Reshaping an antibody interface against ParE

An isoleucine on a helix of the plasmid stabilization system protein ParE offered a greasy knob, and both chains of an antibody Fv gathered around it. That Fv was the starting design for a series of replacements, each tested on the running best. All structures and binding outcomes here were computed, and none was measured in an experiment.

Target sequence: MYRISITAQAQAEADAAYAWMYEHISPIFAEKWYQQLFENIETLTRHPNRCPIASESHKFPVEIRELLYGRSKHSKHRILFTVADDVVQILYVRHTARDEEES

Starting Fv: VH: EVQLQESGPSLVKPSQTLSLTCSVTGDSVTRNGWSWIRKFPGNKLEYMGYISIFGSTNYHPSLKSRISITRDTSKNQHYLQLSSVTTEDTATYYCANLQLEYWGEGTLVTVSA VL: DIVLTQSPATLSVTPGDSVSLSCRASQSVSDFLHWYQQKSHESPRLLIKYAKTLASGIPSRFSGSGSGTDFTLSINSVETEDFGMYFCQQDHQLPVTFGGGTKLEIK

Folding the sequences together gives this model.
């Protein structure tokens, strides 16, 4: 079993995504999305190495993996994390379409 | 697996406060948002409100002056309070998670003098 | 408030029939429309989420379609265990609302 550690950056990105969905999609959708985010993060307490290595992993000093979740293009996000010893560190929570636009 | 169970009085007098407890097993009350729903005689369902994982609440506008949804992390429970009840509040009350996927068994509350 | 109007109010069928239940929203709910079954003396059971996605453990004879304002729950070859009440529910806009229900009963 792994411990979960969430960085300030990941928490800030999660909160920003929540706020955007609350305003532009629906309040209850945002609440459900936020709850599901933490449910998905919690699944990383078991077998976190099942998740594929992120394509941008080479830009980091450590190996970065990704967990995708979300139902629609407006709610699809990448949970980017690294595993060290018995800790899964959540580094970023990023919208998939926004990452692709930044080229 | 998440399991939900409502408990509280089955009979409440008009003008009193209806208080119900939802006991949660298989998950932490702070890891989920939680909802209260009631079903009136005649099969009409009303979503009463929720408490988010942040502890913030949102209530049906028709109830917002009388309703309170709270939680207690030490007991892994969340609660419904509905003040100033009338016979029109007679219903089966359900607790559920925010997604309305897991529901309690429901508890019938009758408001009668 | 978004009003969800379900039709018909009652649908009488013989096991083996295929049926469709309608839910119409007073304004667009996008795909934030969900379907529930409730049998006598039971709690509601989620069947379909986000208009079209079958919930975990639900038989494949159930399906959902539609978006915006017009939604349909379909049951291919009704089984005896399918009789009961069916509700649609929207969570696109607060307050969350339910439809008035369709009773599926044996002919």
């Amino acid at each position: 079993m792994y411990r979960i550690s969430i960085t300030a950056q990941a928490q800030a990105e999660a909160d920003a995504a929540y706020a955007w969905m609350y305003e532009h999609i629906s309040p209850i959708f945002a609440e459900k999305w936020y709850q599901q985010l933490f449910e998905n993060i919690e699944t990383l307490t078991r077998h976190p190495n099942r998740c594929p290595i992120a394509s941008e992993s080479h830009k980091f000093p450590v190996e970065i993996r990704e967990l995708l979740y979300g139902r629609s293009k407006h709610s699809k996000h990448r949970i980017l994390f690294t595993v060290a010893d018995d800790v899964v560190q959540i580094l970023y929570v990023r919208h998939t379409a926004r990452d692709e636009e930044e080229s | 697996e998440v399991q939900l169970q409502e408990s509280g009085p089955s009979l409440v007098k008009p003008s009193q406060t209806l208080s119900l407890t939802c006991s949660v097993t298989g998950d932490s009350v702070t890891r989920n948002g939680w909802s209260w729903i009631r079903k009136f005689p005649g099969n009409k369902l009303e979503y009463m409100g929720y408490i988010s994982i942040f502890g913030s609440t949102n209530y049906h506008p028709s109830l917002k002056s009388r309703i309170s949804i709270t939680r207690d992390t030490s007991k892994n429970q969340h609660y419904l309070q509905l003040s100033s009840v009338t016979t029109e509040d007679t219903a089966t009350y359900y607790c559920a998670n925010l997604q309305l996927e897991y529901w309690g068994e429901g508890t019938l509350v009758t408001v009668s003098a | 408030d978004i009003v969800l109007t379900q039709s018909p109010a009652t649908l009488s069928v013989t096991p083996g029939d295929s049926v469709s239940l309608s839910c119409r929203a007073s304004q667009s709910v996008s795909d934030f429309l969900h379907w529930y079954q409730q049998k006598s003396h039971e709690s509601p059971r989620l069947l379909i989420k986000y208009a079209k996605t079958l919930a975990s453990g639900i038989p494949s004879r159930f399906s959902g379609s539609g978006s915006g304002t017009d939604f349909t729950l379909s049951i291919n070859s009704v089984e005896t265990e399918d009789f009961g009440m069916y509700f649609c529910q929207q969570d696109h806009q607060l307050p969350v609302t339910f439809g008035g229900g369709t009773k599926l009963e044996i002919k």

Residues are numbered sequentially along each chain, without an antibody numbering scheme. The isoleucine, target I28, lay against heavy-chain Y50 and L98 and light-chain D91. To one side, the light chain covered target I25, S26, P27 and F29. To the other, the heavy chain met target E31, K32, Y34 and Q35.

The first variant, light-chain L94I, left predicted affinity about the same. The leucine in CDR-L3 had rested against target P27. Isoleucine is equally hydrophobic but branches closer to the backbone. The variant could not be placed reliably on the target, so its contacts were unknown and the tie deserved caution. Leucine stayed.

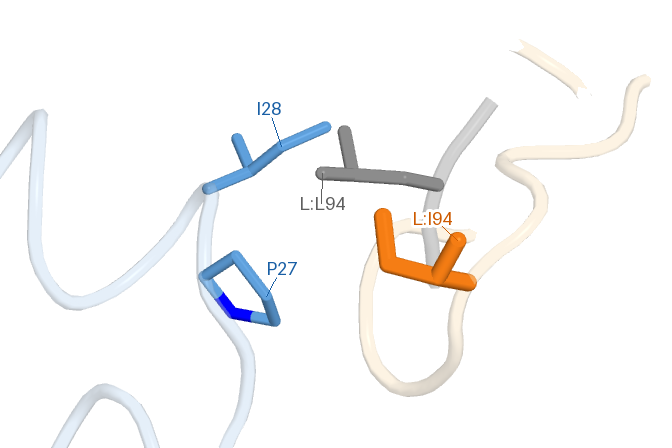
Light-chain L94I near target P27 and I28, with the old side chain in gray, the new one in orange and target residues in blue. Throughout, dashed lines are the polar contacts of just the one model drawn; the description keeps to bonds found in a majority of the models.

Heavy-chain Q99E increased predicted affinity. The glutamine in CDR-H3 had lain against target K32, and glutamate kept that contact while adding a salt bridge. The two side chains have nearly the same shape, so the gain probably came from giving the lysine an opposite charge. Light-chain H92 also picked up a hydrogen bond to the backbone of target I25. This variant became the running best.

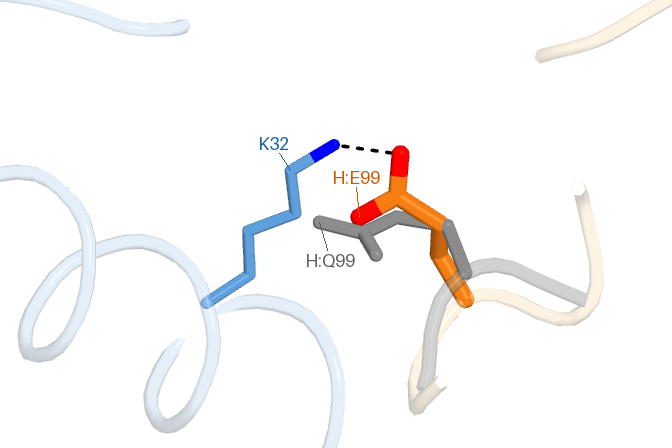
Heavy-chain Q99E beside target K32, with the old binder laid onto the new pose.

Heavy-chain G33A, Y50A, I53Y and F54Y, made together, were predicted to be harmful. In CDR-H1, the backbone of G33 had hydrogen-bonded to target Q35. In CDR-H2, Y50 had touched target I28 and E31 and hydrogen-bonded to the latter, I53 had leaned on Q35, and F54 had met Y34 and F38. The variant removed one ring and added bulk at the other positions, and no dependable pose emerged. No single replacement could be blamed, and all were dropped.

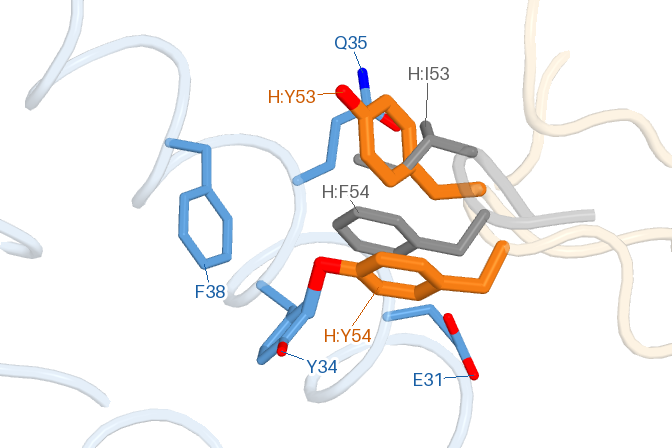
Heavy-chain F54Y and I53Y with target E31, Y34, Q35 and F38.

With light-chain H92K, the design ranked higher. Histidine and lysine at this CDR-L3 position both hydrogen-bonded to the backbone of target I25. A flexible, positively charged side chain may suit a backbone carbonyl, but the contacts themselves did not explain the gain. K92 joined E99 in the running best.

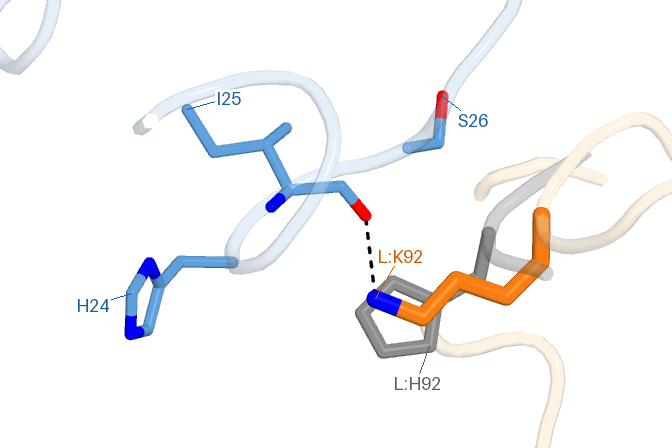
Light-chain H92K beside target H24, I25 and S26.

The predicted effect of heavy-chain E99D was positive. In the model of the running best, E99 still touched target K32 but no longer formed its salt bridge. Aspartate, shorter by a methylene, made both contacts, and heavy-chain E101 also paired with K32. The shorter acid may have held the lysine where the neighboring carboxylate could reach it too. D99 was carried forward.

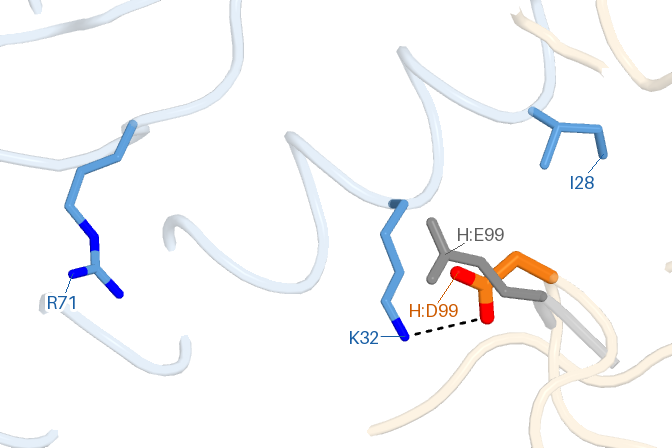
Heavy-chain E99D with target I28, K32 and R71.

A variant combining heavy-chain N32R, F54K and L98A with light-chain Q93R outperformed the running best in silico. Heavy-chain N32 had hydrogen-bonded to target Q35; arginine kept only the packing and brought its charge near target K32, normally an unfavorable pairing. K54 retained the phenylalanine's contact with target Y34, exchanged F38 for Y18, and formed a salt bridge with D15. Lysine can serve both roles because a hydrocarbon stem carries its charged tip. L98 had pressed against target E31 and K32, whereas alanine only grazed I28 and E31. Light-chain Q93 had brushed target P27, and arginine found no lasting partner.

The hydrogen bonds around target E31 also rearranged. Heavy-chain Y50 let go of it, while heavy-chain S52 and the backbones of G33 and I53 took hold, G33 leaving target Q35 to do so. The smaller residue at heavy-chain 98 might have made room for this, but no replacement could be credited individually. All four entered the running best.

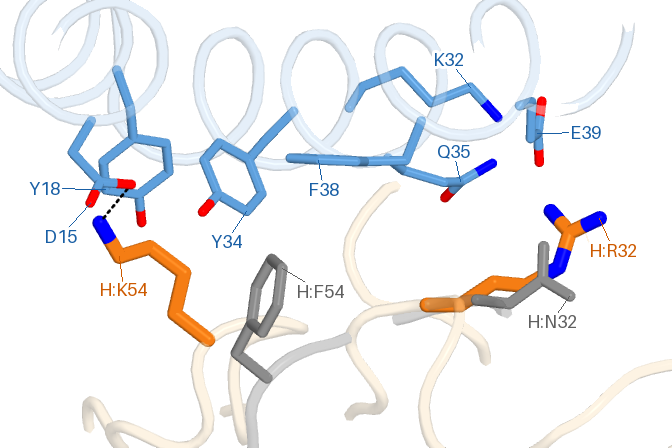
Heavy-chain N32R and F54K with target D15, Y18, K32, Y34, Q35, F38 and E39.

Heavy-chain I53E sharply decreased predicted affinity. Isoleucine had nestled against target E31, Y34 and Q35. Glutamate preserved the backbone hydrogen bond to E31, but its packing was limited to Y34. The hydrogen bonds from heavy-chain S52 to target E31 and from light-chain Y50 to target R71 disappeared, and new contacts from heavy-chain R31 to target F38 and heavy-chain R32 to target Q35 did not compensate. Losing hydrophobic cover while placing an acid beside E31 was the likely cost. Isoleucine was retained.

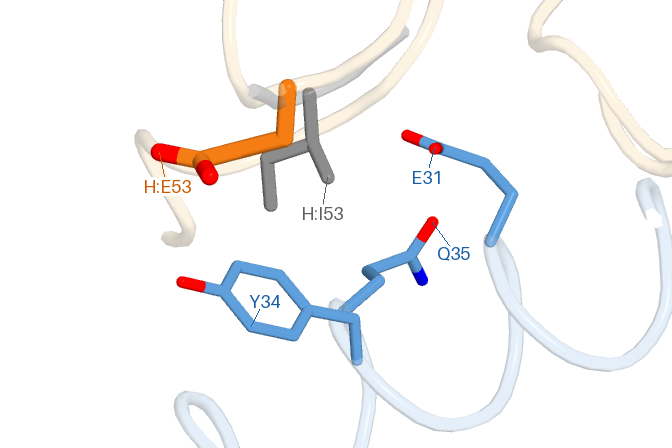
Heavy-chain I53E with target E31, Y34 and Q35.

Light-chain Y50D was predicted to be harmless, though no improvement. This CDR-L2 tyrosine had lain on target F29 and hydrogen-bonded to R71. Aspartate made no persistent contact, even with the oppositely charged arginine, and light-chain V96 lost touch with target I28. The tyrosine's contacts apparently contributed little, and the running best was unchanged.

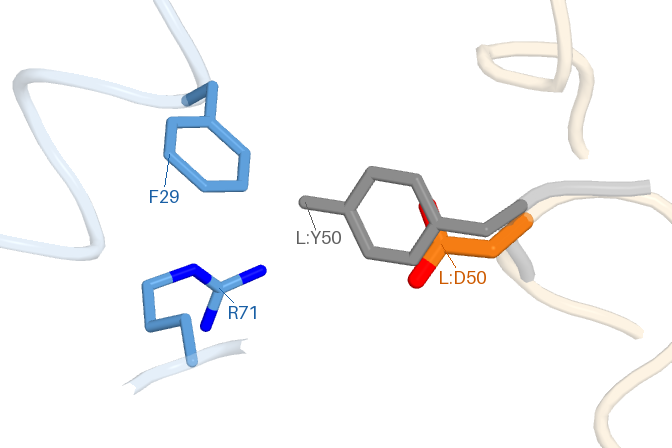
Light-chain Y50D with target F29 and R71.

Heavy-chain G33R ranked far lower. Glycine had offered its backbone to target E31, and the arginine variant yielded no trustworthy pose. Although arginine complements glutamate in charge, a backbone this close to the target probably left no space for a long side chain. That reading also fitted the earlier combination containing G33A, without proving that alanine was its problem. Glycine remained.

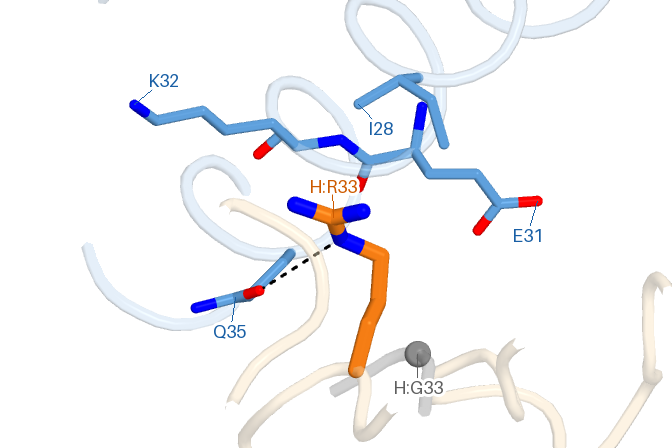
Heavy-chain G33R with target I28, E31, K32 and Q35.

Light-chain Y50F made no appreciable difference to predicted affinity. Phenylalanine kept the ring against target F29 but lacked the hydroxyl that had bonded to R71. Together with the aspartate variant, this suggested that neither hydroxyl nor ring was essential here. The running best kept its tyrosine.

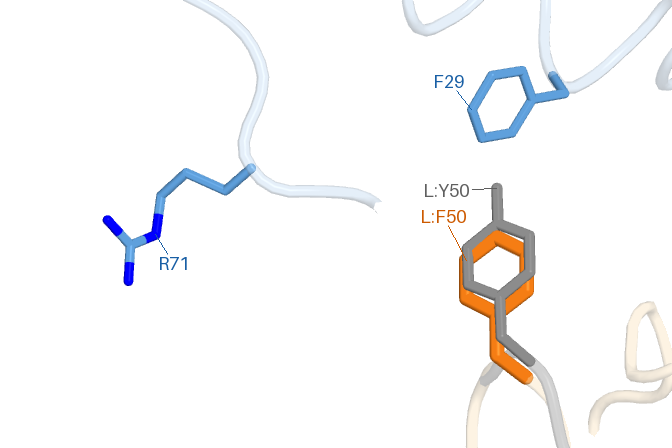
Light-chain Y50F with target F29 and R71.

Heavy-chain Y50D and S52R, combined with light-chain F32T and D91Y, underperformed by a wide margin in silico. Heavy-chain Y50 and light-chain D91 had flanked target I28, with the D91 backbone also bonding to S26. Heavy-chain S52 had hydrogen-bonded to target E31, and light-chain F32 in CDR-L1 had covered I25, S26 and F29. The variant's pose was too uncertain to interpret. Removing aromatic cover while enlarging small residues could have spoiled the fit in several ways, and the whole set was discarded.

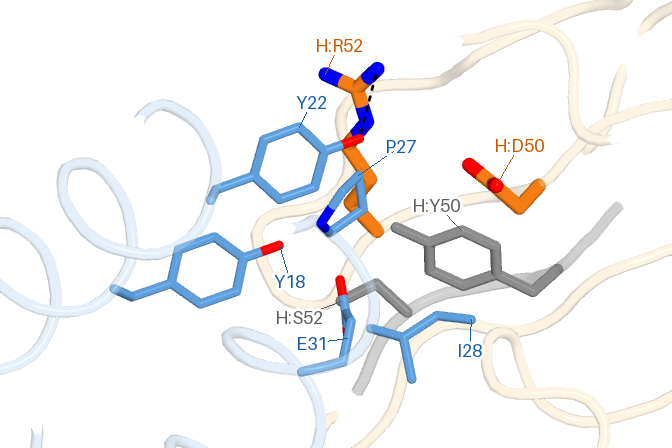
Heavy-chain S52R and Y50D with target Y18, Y22, P27, I28 and E31.

The predicted effect of heavy-chain K54N was neutral. Asparagine gave up the salt bridge to target D15 and only skimmed Y18 and Y34. Meanwhile, packing on target E31 passed from heavy-chain I53 to Y50. The lysine's bridge therefore seemed dispensable, perhaps because exposed ion pairs must compete with water, and was unlikely to explain the earlier combined gain by itself. K54 stayed.

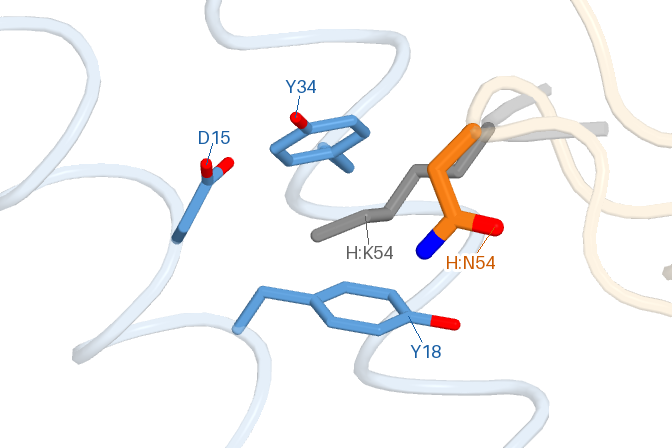
Heavy-chain K54N with target D15, Y18 and Y34.

Light-chain D91T ranked level with the running best. Threonine reproduced both the backbone hydrogen bond to target S26 and the packing on I28. Neither contact requires a negative charge, which plausibly explained why another compact side chain served equally well. The replacement was not adopted.

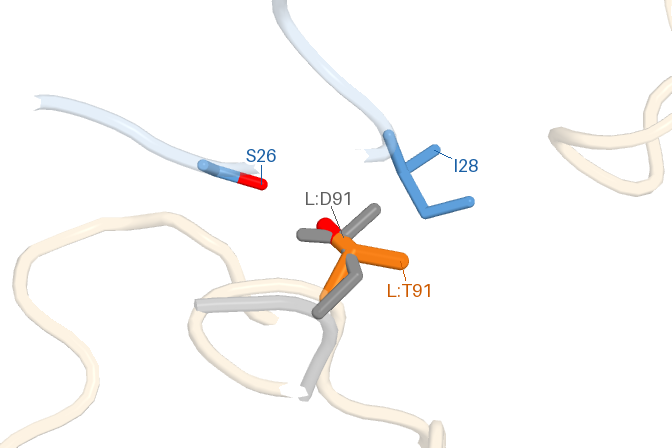
Light-chain D91T with target S26 and I28.

Predicted affinity decreased with heavy-chain Y50N. The tyrosine had lain against target I28, which the smaller, polar asparagine hardly reached, and heavy-chain S52 lost its hydrogen bond to target E31. The ring probably both covered the isoleucine and supported the neighboring contact. The earlier combinations with alanine or aspartate here agreed with this view, but only this variant isolated the position. Tyrosine was kept.

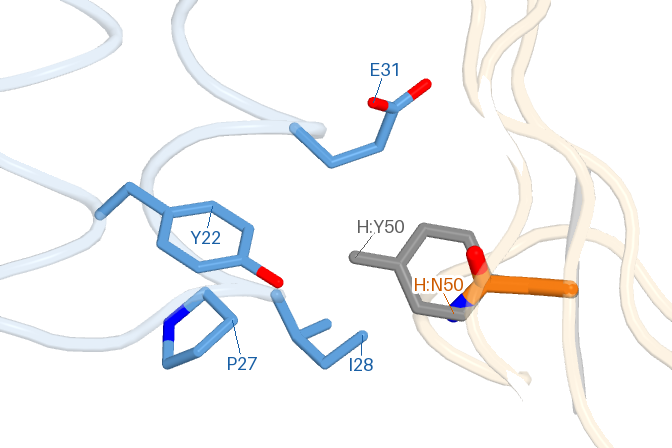
Heavy-chain Y50N with target Y22, P27, I28 and E31.

Heavy-chain R32E, A98Y and E101Y with light-chain F32L had a strongly negative predicted effect. Heavy-chain E32 still touched target Q35 and removed the like-charge pairing with K32. Y98 reached target I28, E31, K32 and Q35, hydrogen-bonding to the last. However, Y101 lost the salt bridge to K32, and light-chain L32 held only target I25, releasing S26 and F29. Target E31 gained packing from heavy-chain Y50 but lost that of I53, along with its hydrogen bonds to G33 and S52. The bulky Y98 may have crowded that network, although the causes could not be separated. The variant was set aside.

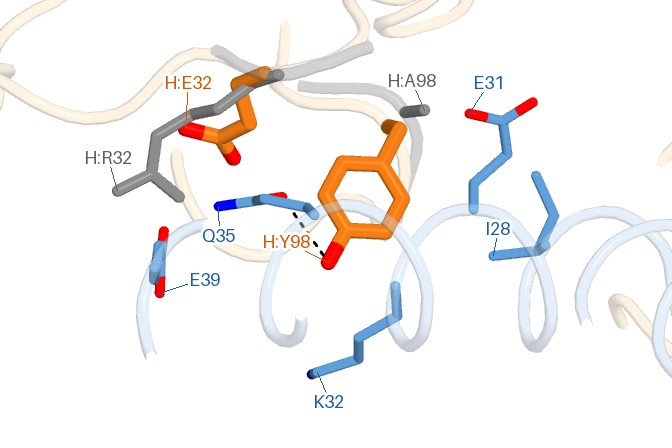
Heavy-chain A98Y and R32E with target I28, E31, K32, Q35 and E39.

The overall best design carried heavy-chain N32R, F54K, L98A and Q99D and light-chain H92K and Q93R. Its predicted affinity was far above that of the start, and its interface was modelled with confidence.

Final Fv: VH: EVQLQESGPSLVKPSQTLSLTCSVTGDSVTRRGWSWIRKFPGNKLEYMGYISIKGSTNYHPSLKSRISITRDTSKNQHYLQLSSVTTEDTATYYCANADLEYWGEGTLVTVSA VL: DIVLTQSPATLSVTPGDSVSLSCRASQSVSDFLHWYQQKSHESPRLLIKYAKTLASGIPSRFSGSGSGTDFTLSINSVETEDFGMYFCQQDKRLPVTFGGGTKLEIK

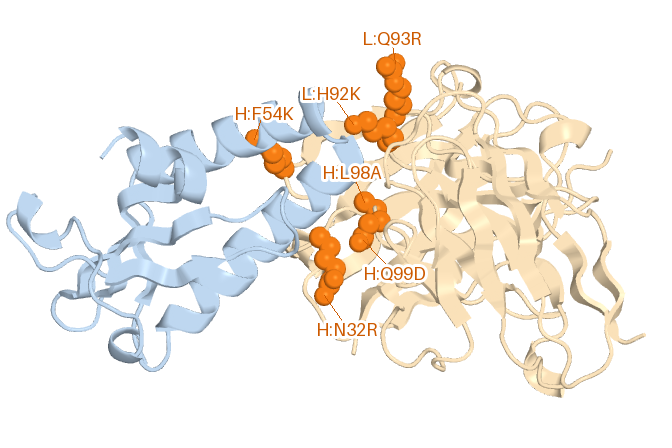
The whole final complex, with the target in pale blue, the binder in pale orange and side chains that differ from the start as orange spheres.

The predictions favored a binder that enclosed target I28 and supplied partners for E31 and K32. For I28, that meant an aromatic ring at heavy-chain 50, with a compact aspartate or threonine at light-chain 91. For E31, it meant glycine at heavy-chain 33, a small hydrogen-bond donor at 52 and hydrophobic isoleucine at 53. For K32, it meant an acid at heavy-chain 99, preferably aspartate, supported by E101. Lysine was preferred to histidine at light-chain 92, by the backbone of target I25. Alanine at heavy-chain 98 and phenylalanine at light-chain 32 belonged to the favored arrangement, though neither was tested alone. Light-chain 50 and heavy-chain 54 tolerated change. The predictions argued against bulk at heavy-chain 33, an acid at heavy-chain 53, a small polar residue at heavy-chain 50, and new contacts bought at the expense of the hydrogen bonds around target E31.